Nanobody design against a Myxococcus DUF4031 domain-containing protein

Target sequence: MTVYVDALVNYGLRGKSAQVRRVFARGSCHLFTDSLDLTELHAVAARIGMRRAWFQTDGDLPHYDLNDVRRAAAVAAGAVEVDKRKTVECIRLHRAAKRRAP

Starting nanobody, numbered sequentially rather than by an antibody scheme: QVQLAETGGGLVQPGGARTLSCAASESISRFVGLGWYRQAPGKPRELVAEISFLGRTKYGDSLKGRFTISRDNAANTVNLQMNNLAPEDTALYYCNARSVTTDGWIEYWGQGTQVTVSS

Computed backbone of the complex, before any changes:
Amino acid sequence: MTVYVDALVNYGLRGKSAQVRRVFARGSCHLFTDSLDLTELHAVAARIGMRRAWFQTDGDLPHYDLNDVRRAAAVAAGAVEVDKRKTVECIRLHRAAKRRAP
Amino acid sequence: QVQLAETGGGLVQPGGARTLSCAASESISRFVGLGWYRQAPGKPRELVAEISFLGRTKYGDSLKGRFTISRDNAANTVNLQMNNLAPEDTALYYCNARSVTTDGWIEYWGQGTQVTVSS
């Protein structure tokens, strides 16, 4: 069971509030896990100053969005830096688990 | 204010062992990371060992597997087991804790405990 961060990516900030542009000026990344048990993901998020309300569940990857400061904190907390292949792998894992749910 | 207190230093014969302990005034589970650093006279401070919130460890390159960091949440301490000590391990050893605020990082340091390995 491992908590991951992927690379910071600049997704474009046109049309975003001044606060959003400031927070994500140097890009954003995902904090996520390869486990269906999200306990460690939420524990790491809390330790690095993320609020539970910021948890994203709308897509196939349960995750938090991190800026550069929070990404560095996640790594210090023990998250593993990964590339896009791990992100896709975890998307597939969570998607498959949804198909098996009653 | 977080306070860190190191104990366990002193004089050790070459080849000997020693355990350093660091007690924190707040729960150690609040930190993203905890560690031990050391500084010998005339040298820069260097990493000895660190342990992350998730329990991942990292060690300084020069330690050759002789040192082990662990934490004890019940005792609220972070500990450094040092084995096969040599004169080059003589240094002031500091406990370090790191936390994150909304705006950045905060590091906390102890006052240090001296370990002296006789020649």
């Amino acid at each position: 069971m491992t908590v991951y961060v992927d690379a910071l990516v600049n997704y474009g900030l046109r049309g975003k509030s001044a606060q959003v542009r400031r927070v994500f000026a140097r890009g954003s990344c995902h904090l996520f896990t390869d486990s269906l048990d999200l306990t460690e993901l939420h524990a790491v998020a809390a330790r690095i100053g993320m609020r539970r309300a910021w948890f994203q569940t709308d897509g196939d990857l349960p995750h938090y969005d991190l800026n550069d400061v929070r990404r560095a904190a996640a790594v210090a907390a023990g998250a593993v830096e990964v590339d896009k292949r791990k992100t896709v792998e975890c998307i597939r894992l969570h998607r498959a688990a949804k198909r098996r749910a009653p | 204010q977080v306070q860190l207190a190191e104990t366990g230093g002193g004089l050790v014969q070459p080849g000997g062992a020693r355990t350093l302990s660091c007690a924190a005034s707040e729960s150690i589970s609040r930190f993203v990371g905890l560690g031990w650093y050391r500084q010998a006279p005339g040298k820069p401070r260097e990493l000895v060992a660190e342990i992350s919130f998730l329990g991942r460890t990292k060690y300084g390159d020069s330690l050759k597997g002789r040192f082990t960091i662990s934490r004890d949440n019940a005792a609220n301490t972070v500990n450094l087991q040092m084995n096969n000590l040599a004169p080059e391990d003589t240094a002031l050893y500091y406990c370090n804790a790191r936390s994150v605020t909304t705006d950045g990082w905060i590091e906390y340091w102890g006052q240090g405990t001296q370990v002296t390995v006789s020649s």

All structures and binding outcomes here are computed predictions, not measurements.

1. The first mutant, Val32Leu + Arg56Leu, ranks far worse than the parent sequence, here the starting nanobody. In the parent, Val32 of CDR1 rests against target Arg47 and Ala77, and Arg56 of CDR2 lies on target Gly78. The mutant has no reliable docked position. Leucine may crowd the space that valine fills, or losing the long, charged arginine may be the problem.

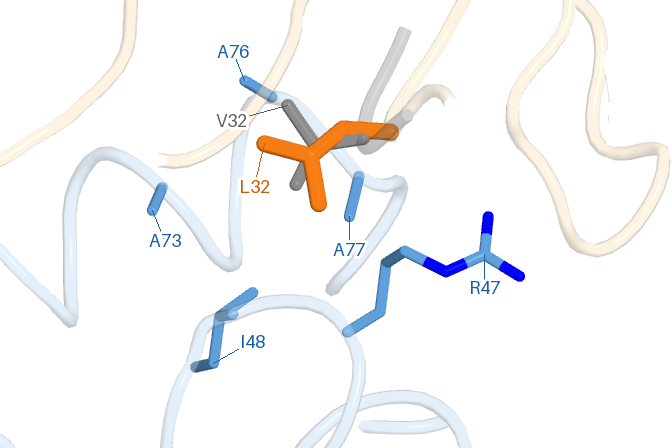
Val32Leu near target Arg47, Ala76 and Ala77, with the old side chain gray, the new one orange and target residues blue. Only one of the repeated predictions is pictured each time, with dashes for its possible hydrogen bonds; the text goes by what most predictions agree on, which may be fewer bonds.

2. With Phe31Gly + Phe53Tyr + Arg56Gln, predicted affinity is much lower. Phe31 only grazes target Arg47, but Phe53 of CDR2 nestles among target Ala43, Val44, Arg47 and Ala77, and its backbone hydrogen-bonds to that of Ala77. No dependable complex emerges. Tyrosine's hydroxyl may suit this largely nonpolar patch poorly, though glycine could also loosen CDR1, and glutamine shortens the side chain lying on target Gly78.

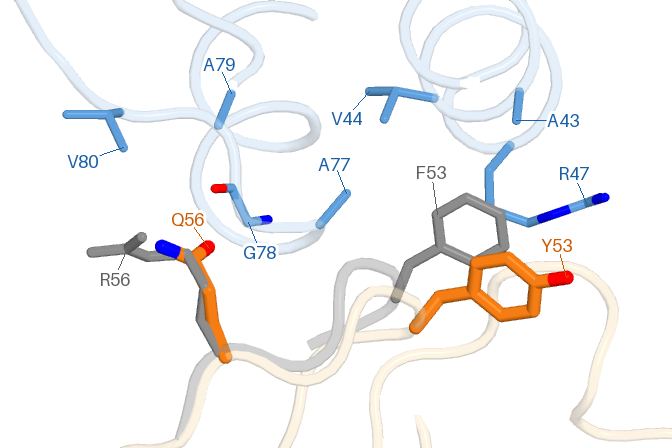
Phe53Tyr and Arg56Gln laid onto the parent's pose, near target Val44, Arg47 and Gly78.

3. Ser29Ile + Val100Gln + Trp105Gly scores far below the parent sequence. The backbone of Ser29 normally hydrogen-bonds to target Arg47. In CDR3, Val100 meets target Ile48 and Ala73, while Trp105 covers target Ala73 and Ala76. The mutant's placement is uncertain, plausibly because one hydrophobic side chain turns polar and another disappears altogether.

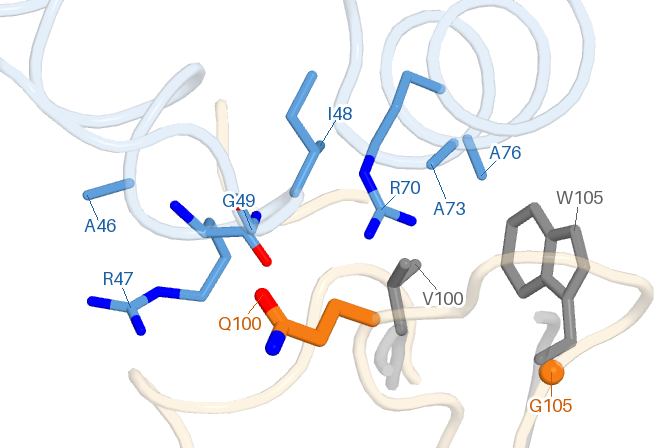
Val100Gln and Trp105Gly superimposed on the parent's pose, near target Ile48, Ala73 and Ala76.

4. Computed binding goes down sharply for Phe31Tyr + Phe53Met + Thr102Glu. Phe31 and Thr102 merely brush target Arg47 and Arg70, respectively, so the most connected residue lost is Phe53. Methionine is hydrophobic too, but a flexible chain may not replace a flat ring against target Val44 and Arg47. With no trustworthy pose, that remains an inference.

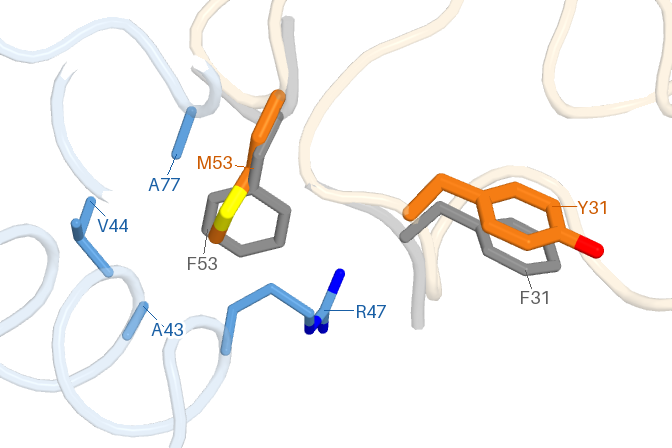
Phe53Met and Phe31Tyr with target Ala43, Val44, Arg47 and Ala77.

5. Ser29Tyr + Val32Tyr + Arg56Thr + Thr101Val is expected to hurt badly. The edits fall in all three loops, at residues contacting target Arg47, Ala77 and Gly78 and, through a hydrogen bond from Thr101's backbone, Arg70. The mutant finds no convincing placement. Tyrosine may be too large for Val32's space, but any of the edits could contribute.

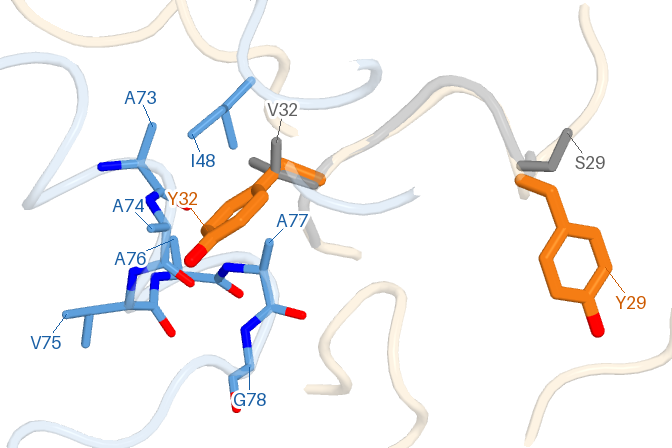
Val32Tyr and Ser29Tyr laid onto the parent's pose, near target Ile48, Ala76 and Ala77.

6. The pair Val32Asn + Ser52Asn ranks far worse. Both original residues sit against target Ala77, and Ser52 of CDR2 also hydrogen-bonds to its backbone. How the mutant docks is unresolved. Asparagine makes position 32 polar and is longer than serine at 52, so it may spoil a close fit from either side.

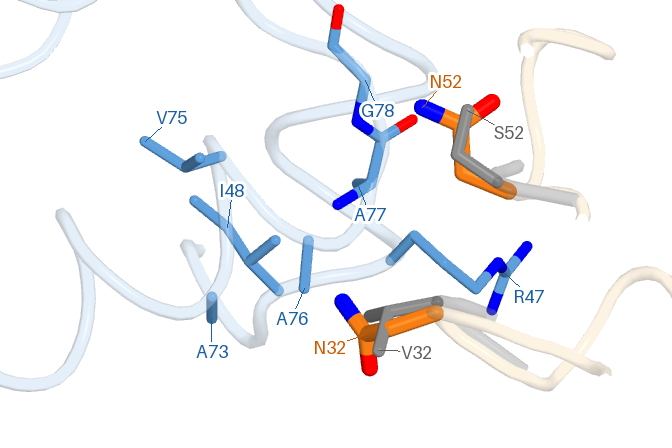
Val32Asn and Ser52Asn placed on the parent's pose, around target Arg47 and Ala77.

7. For Arg98Ser + Asp103Thr + Trp105Phe + Ile106Ala, all in CDR3, predicted affinity is far lower. Only Trp105 has steady contacts in the parent, with target Ala73 and Ala76, yet the mutant cannot be placed with confidence. Phenylalanine may fit those alanines less well, or the other edits may alter the loop's shape.

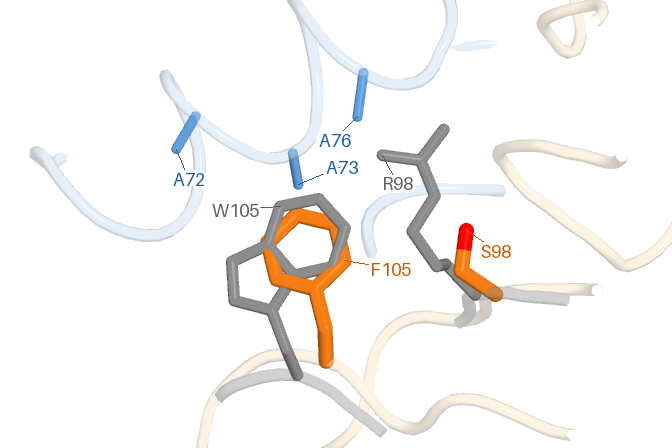
Trp105Phe and Arg98Ser with target Ala72, Ala73 and Ala76.

8. Val32Trp + Phe53Leu scores well below the parent sequence. Val32 and Phe53 both lean on target Arg47 and Ala77, and the mutant yields no credible complex. Both positions stay hydrophobic, but one grows greatly while the other loses its ring. This suggests that shape matters here as well as hydrophobicity.

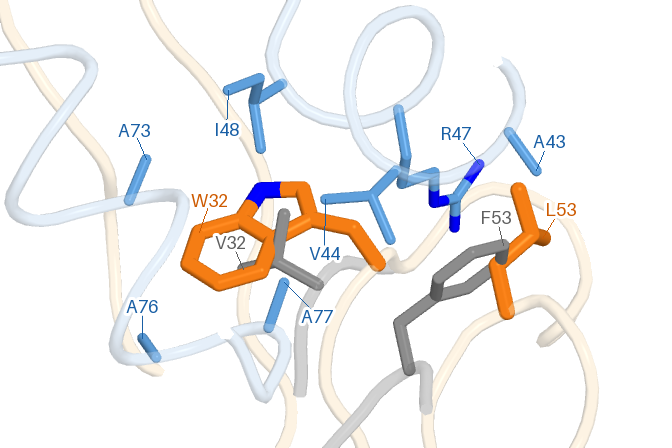
Phe53Leu and Val32Trp near target Val44, Arg47 and Ala77.

9. Computed binding goes down steeply with Leu54Asn + Val100Thr. Leu54 of CDR2 fits against target Val3, Val44 and Gly78, with a backbone-to-backbone hydrogen bond to Ala77, and Val100 touches target Ile48 and Ala73. No firm pose remains. Both edits roughly preserve size while adding polarity, which probably suits these nonpolar neighbors poorly.

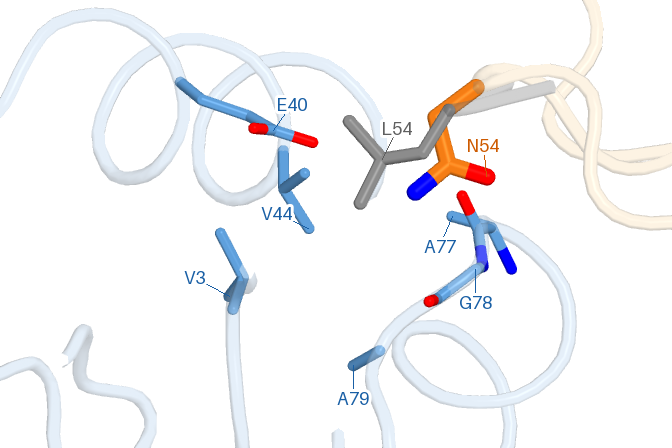
Leu54Asn with target Val3, Val44, Ala77 and Gly78.

10. Arg98Phe + Thr101Ser ranks worse than the parent sequence. Arg98 has no lasting target contact, and Thr101 bonds to target Arg70 through its backbone, which serine could do equally well. The mutant's docking is nevertheless uncertain, and the contacts do not explain why.

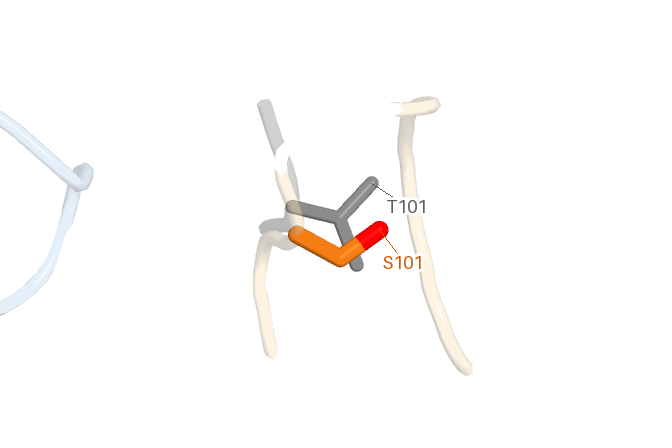
Thr101Ser, with no target residue close enough to be drawn.

11. Phe31Thr + Ser52Thr + Leu54Met is expected to hurt greatly. It replaces a ring that skims target Arg47, the serine bonded to target Ala77, and the leucine against target Val3 and Val44. The prediction settles on no clear arrangement. Threonine keeps a hydroxyl at 52 and methionine keeps 54 hydrophobic, so CDR2 may be sensitive to small changes in shape, although the edit at 31 cannot be excluded.

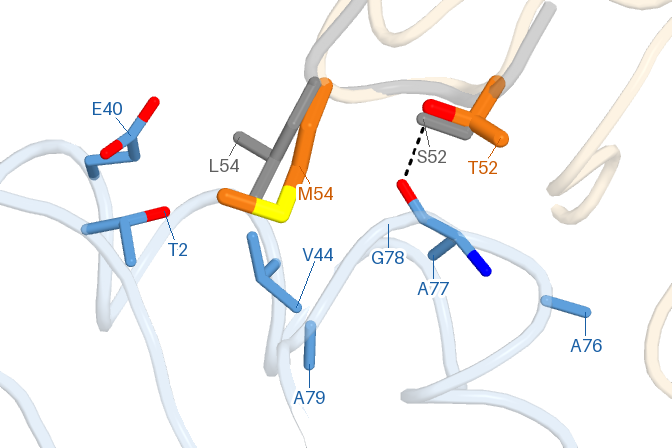
Leu54Met and Ser52Thr near target Val44, Ala77 and Gly78.

12. Predicted affinity is much lower for Val32Phe + Phe53Gly. Glycine removes the ring that lies on target Ala43, Val44, Arg47 and Ala77, while a ring appears in place of the compact Val32. No secure pose results, so an aromatic group at 32 apparently cannot stand in for the one at 53.

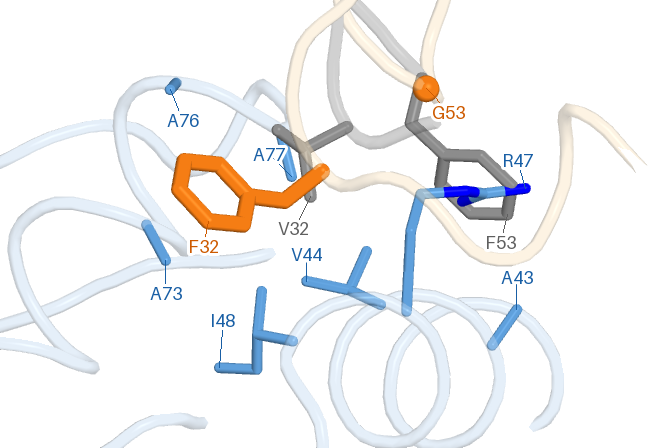
Val32Phe and Phe53Gly with target Ala43, Val44, Arg47 and Ala77.

13. Arg98Ser + Gly104Ser + Trp105Phe + Ile106Ala falls far below the parent sequence in the ranking. Again only Trp105, on target Ala73 and Ala76, has steady contacts to lose, and again the docking is unreliable. The edits at 98, 105 and 106 are shared with mutant 7, which casts suspicion on that group without singling out a member.

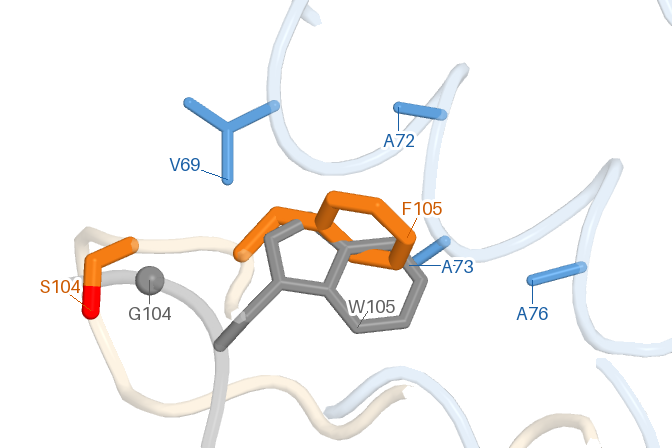
Trp105Phe and Gly104Ser near target Val69, Ala73 and Ala76.

14. With Arg98Lys + Thr102Gly + Gly104Ala + Trp105Leu, computed binding goes up sharply. Leu105 sits on target Ala72 and Ala73, where tryptophan covered Ala73 and Ala76, and binder Val32 now reaches Ala76. Gly102 takes over from Thr101 the backbone hydrogen bond to target Arg70, and the unedited Asp103 gains a salt bridge to that arginine. Lys98 and Ala104, previously away from the target, lightly touch its Ala76 and its Val69 and Arg70, respectively, while Val100 loses target Ala73. Glycine's flexibility and the smaller leucine may let CDR3 settle more closely, though no edit is isolated. This mutant becomes the parent sequence.

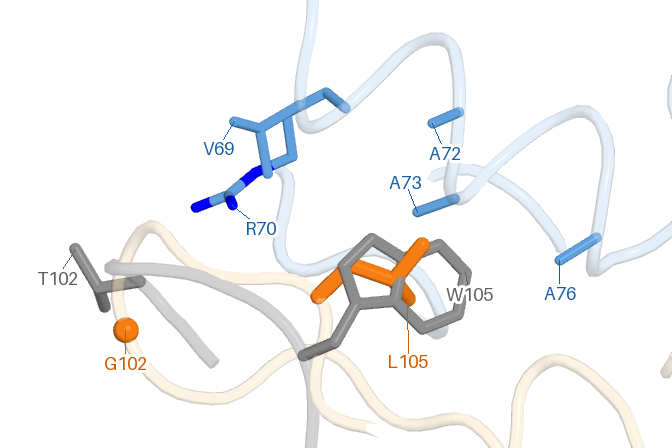
Trp105Leu and Thr102Gly with target Arg70, Ala72, Ala73 and Ala76.

15. Phe53Asp + Arg56Tyr + Asp103Tyr ranks far worse than the new parent sequence. A charge replaces the ring against target Ala43 and Val44, the arginine now lying on target Gly78 and Val80 is lost, and tyrosine cannot form the salt bridge to target Arg70. Any of these could account for the lack of a dependable complex.

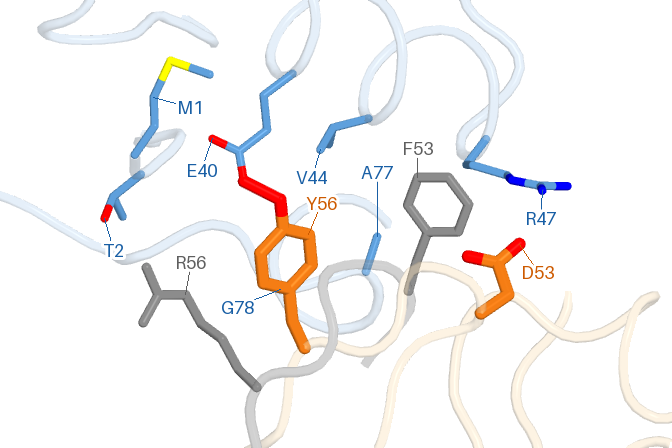
Phe53Asp and Arg56Tyr near target Val44, Arg47, Ala77 and Gly78.

16. Phe31Leu + Phe53Leu + Leu54His scores far below the parent sequence. Phe31's contact with target Arg47 is marginal, but Phe53 and Leu54 jointly cover target Val44, with Leu54 also reaching target Val3, Glu40 and Gly78. The mutant has no well-defined pose. Losing the ring at 53 and putting polar histidine at 54 plausibly disrupts this hydrophobic center.

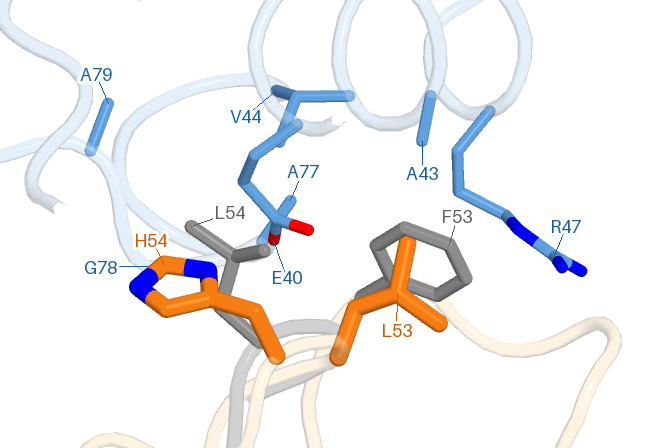
Leu54His and Phe53Leu with target Glu40, Val44, Arg47 and Ala77.

17. Arg30Asn + Ser99Arg + Thr101Asp is expected to help. Position 30 grazes target Arg47 both before and after, and neither 99 nor 101 holds a steady contact in either design. The contacts therefore leave the gain unexplained, though removing a positive charge near Arg47 might ease repulsion. All three edits pass into the parent sequence.

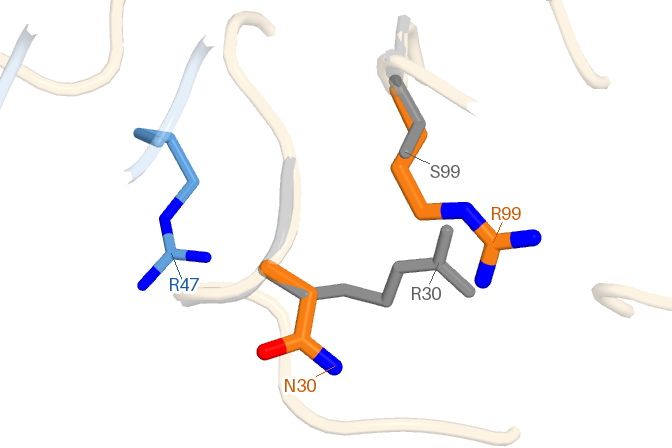
Arg30Asn and Ser99Arg with target Arg47.

18. For Ala104Gln + Glu107Asp, predicted affinity is higher than for the parent sequence. Gln104 brushes target Val69 just as alanine does, and the acidic residue at 107 stays clear of the target. No new contact accounts for the result, which might reflect an indirect effect on CDR3. Both edits are kept.

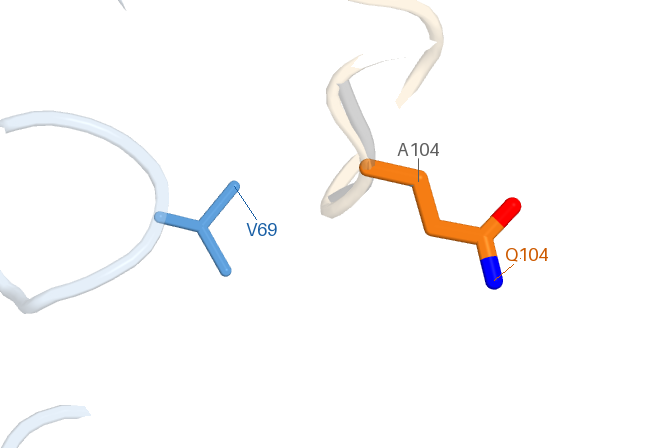
Ala104Gln beside target Val69.

Mutant 18 is the best design overall, ranking far better than the start, with a confidently predicted interface. Relative to the start, it carries Arg30Asn + Arg98Lys + Ser99Arg + Thr101Asp + Thr102Gly + Gly104Gln + Trp105Leu + Glu107Asp.

Final sequence: QVQLAETGGGLVQPGGARTLSCAASESISNFVGLGWYRQAPGKPRELVAEISFLGRTKYGDSLKGRFTISRDNAANTVNLQMNNLAPEDTALYYCNAKRVDGDQLIDYWGQGTQVTVSS

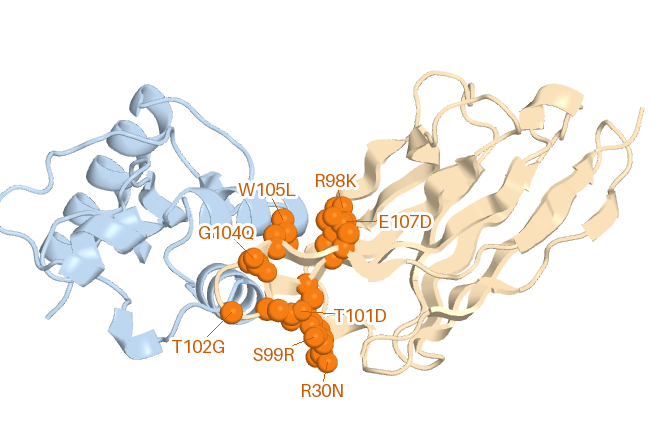
The whole final complex, with the target pale blue, the binder pale orange and side chains that differ from the start as orange spheres.

So what does this target want? The predictions favor a close hydrophobic fit to its alanine-rich helical surface, edged by hydrogen bonds. On the binder, that means an aromatic phenylalanine at 53 and a leucine at 54 around target Val44, both hydrogen-bonding by their backbones to target Ala77. Small Ser52 bonds to the same alanine, compact Val32 lies against target Arg47, Ala76 and Ala77, Arg56 bonds to the backbone of target Gly78, and Ser29's backbone holds target Arg47.

In CDR3, the predictions favor nonpolar Val100 against target Ile48 and a medium-sized aliphatic Leu105 on target Ala72 and Ala73. Target Arg70 is met by the backbone of Gly102 and the negative charge of Asp103.

They argue against bulkier or polar residues at 32, replacing the ring at 53, polar residues at 54 or 100, and even conservative changes at 52 or 56. Because edits always come in groups, these cautions are inferences. The room for predicted gains lies mainly in CDR3 and at the interface's rim, with Val32 and the CDR2 contacts left intact.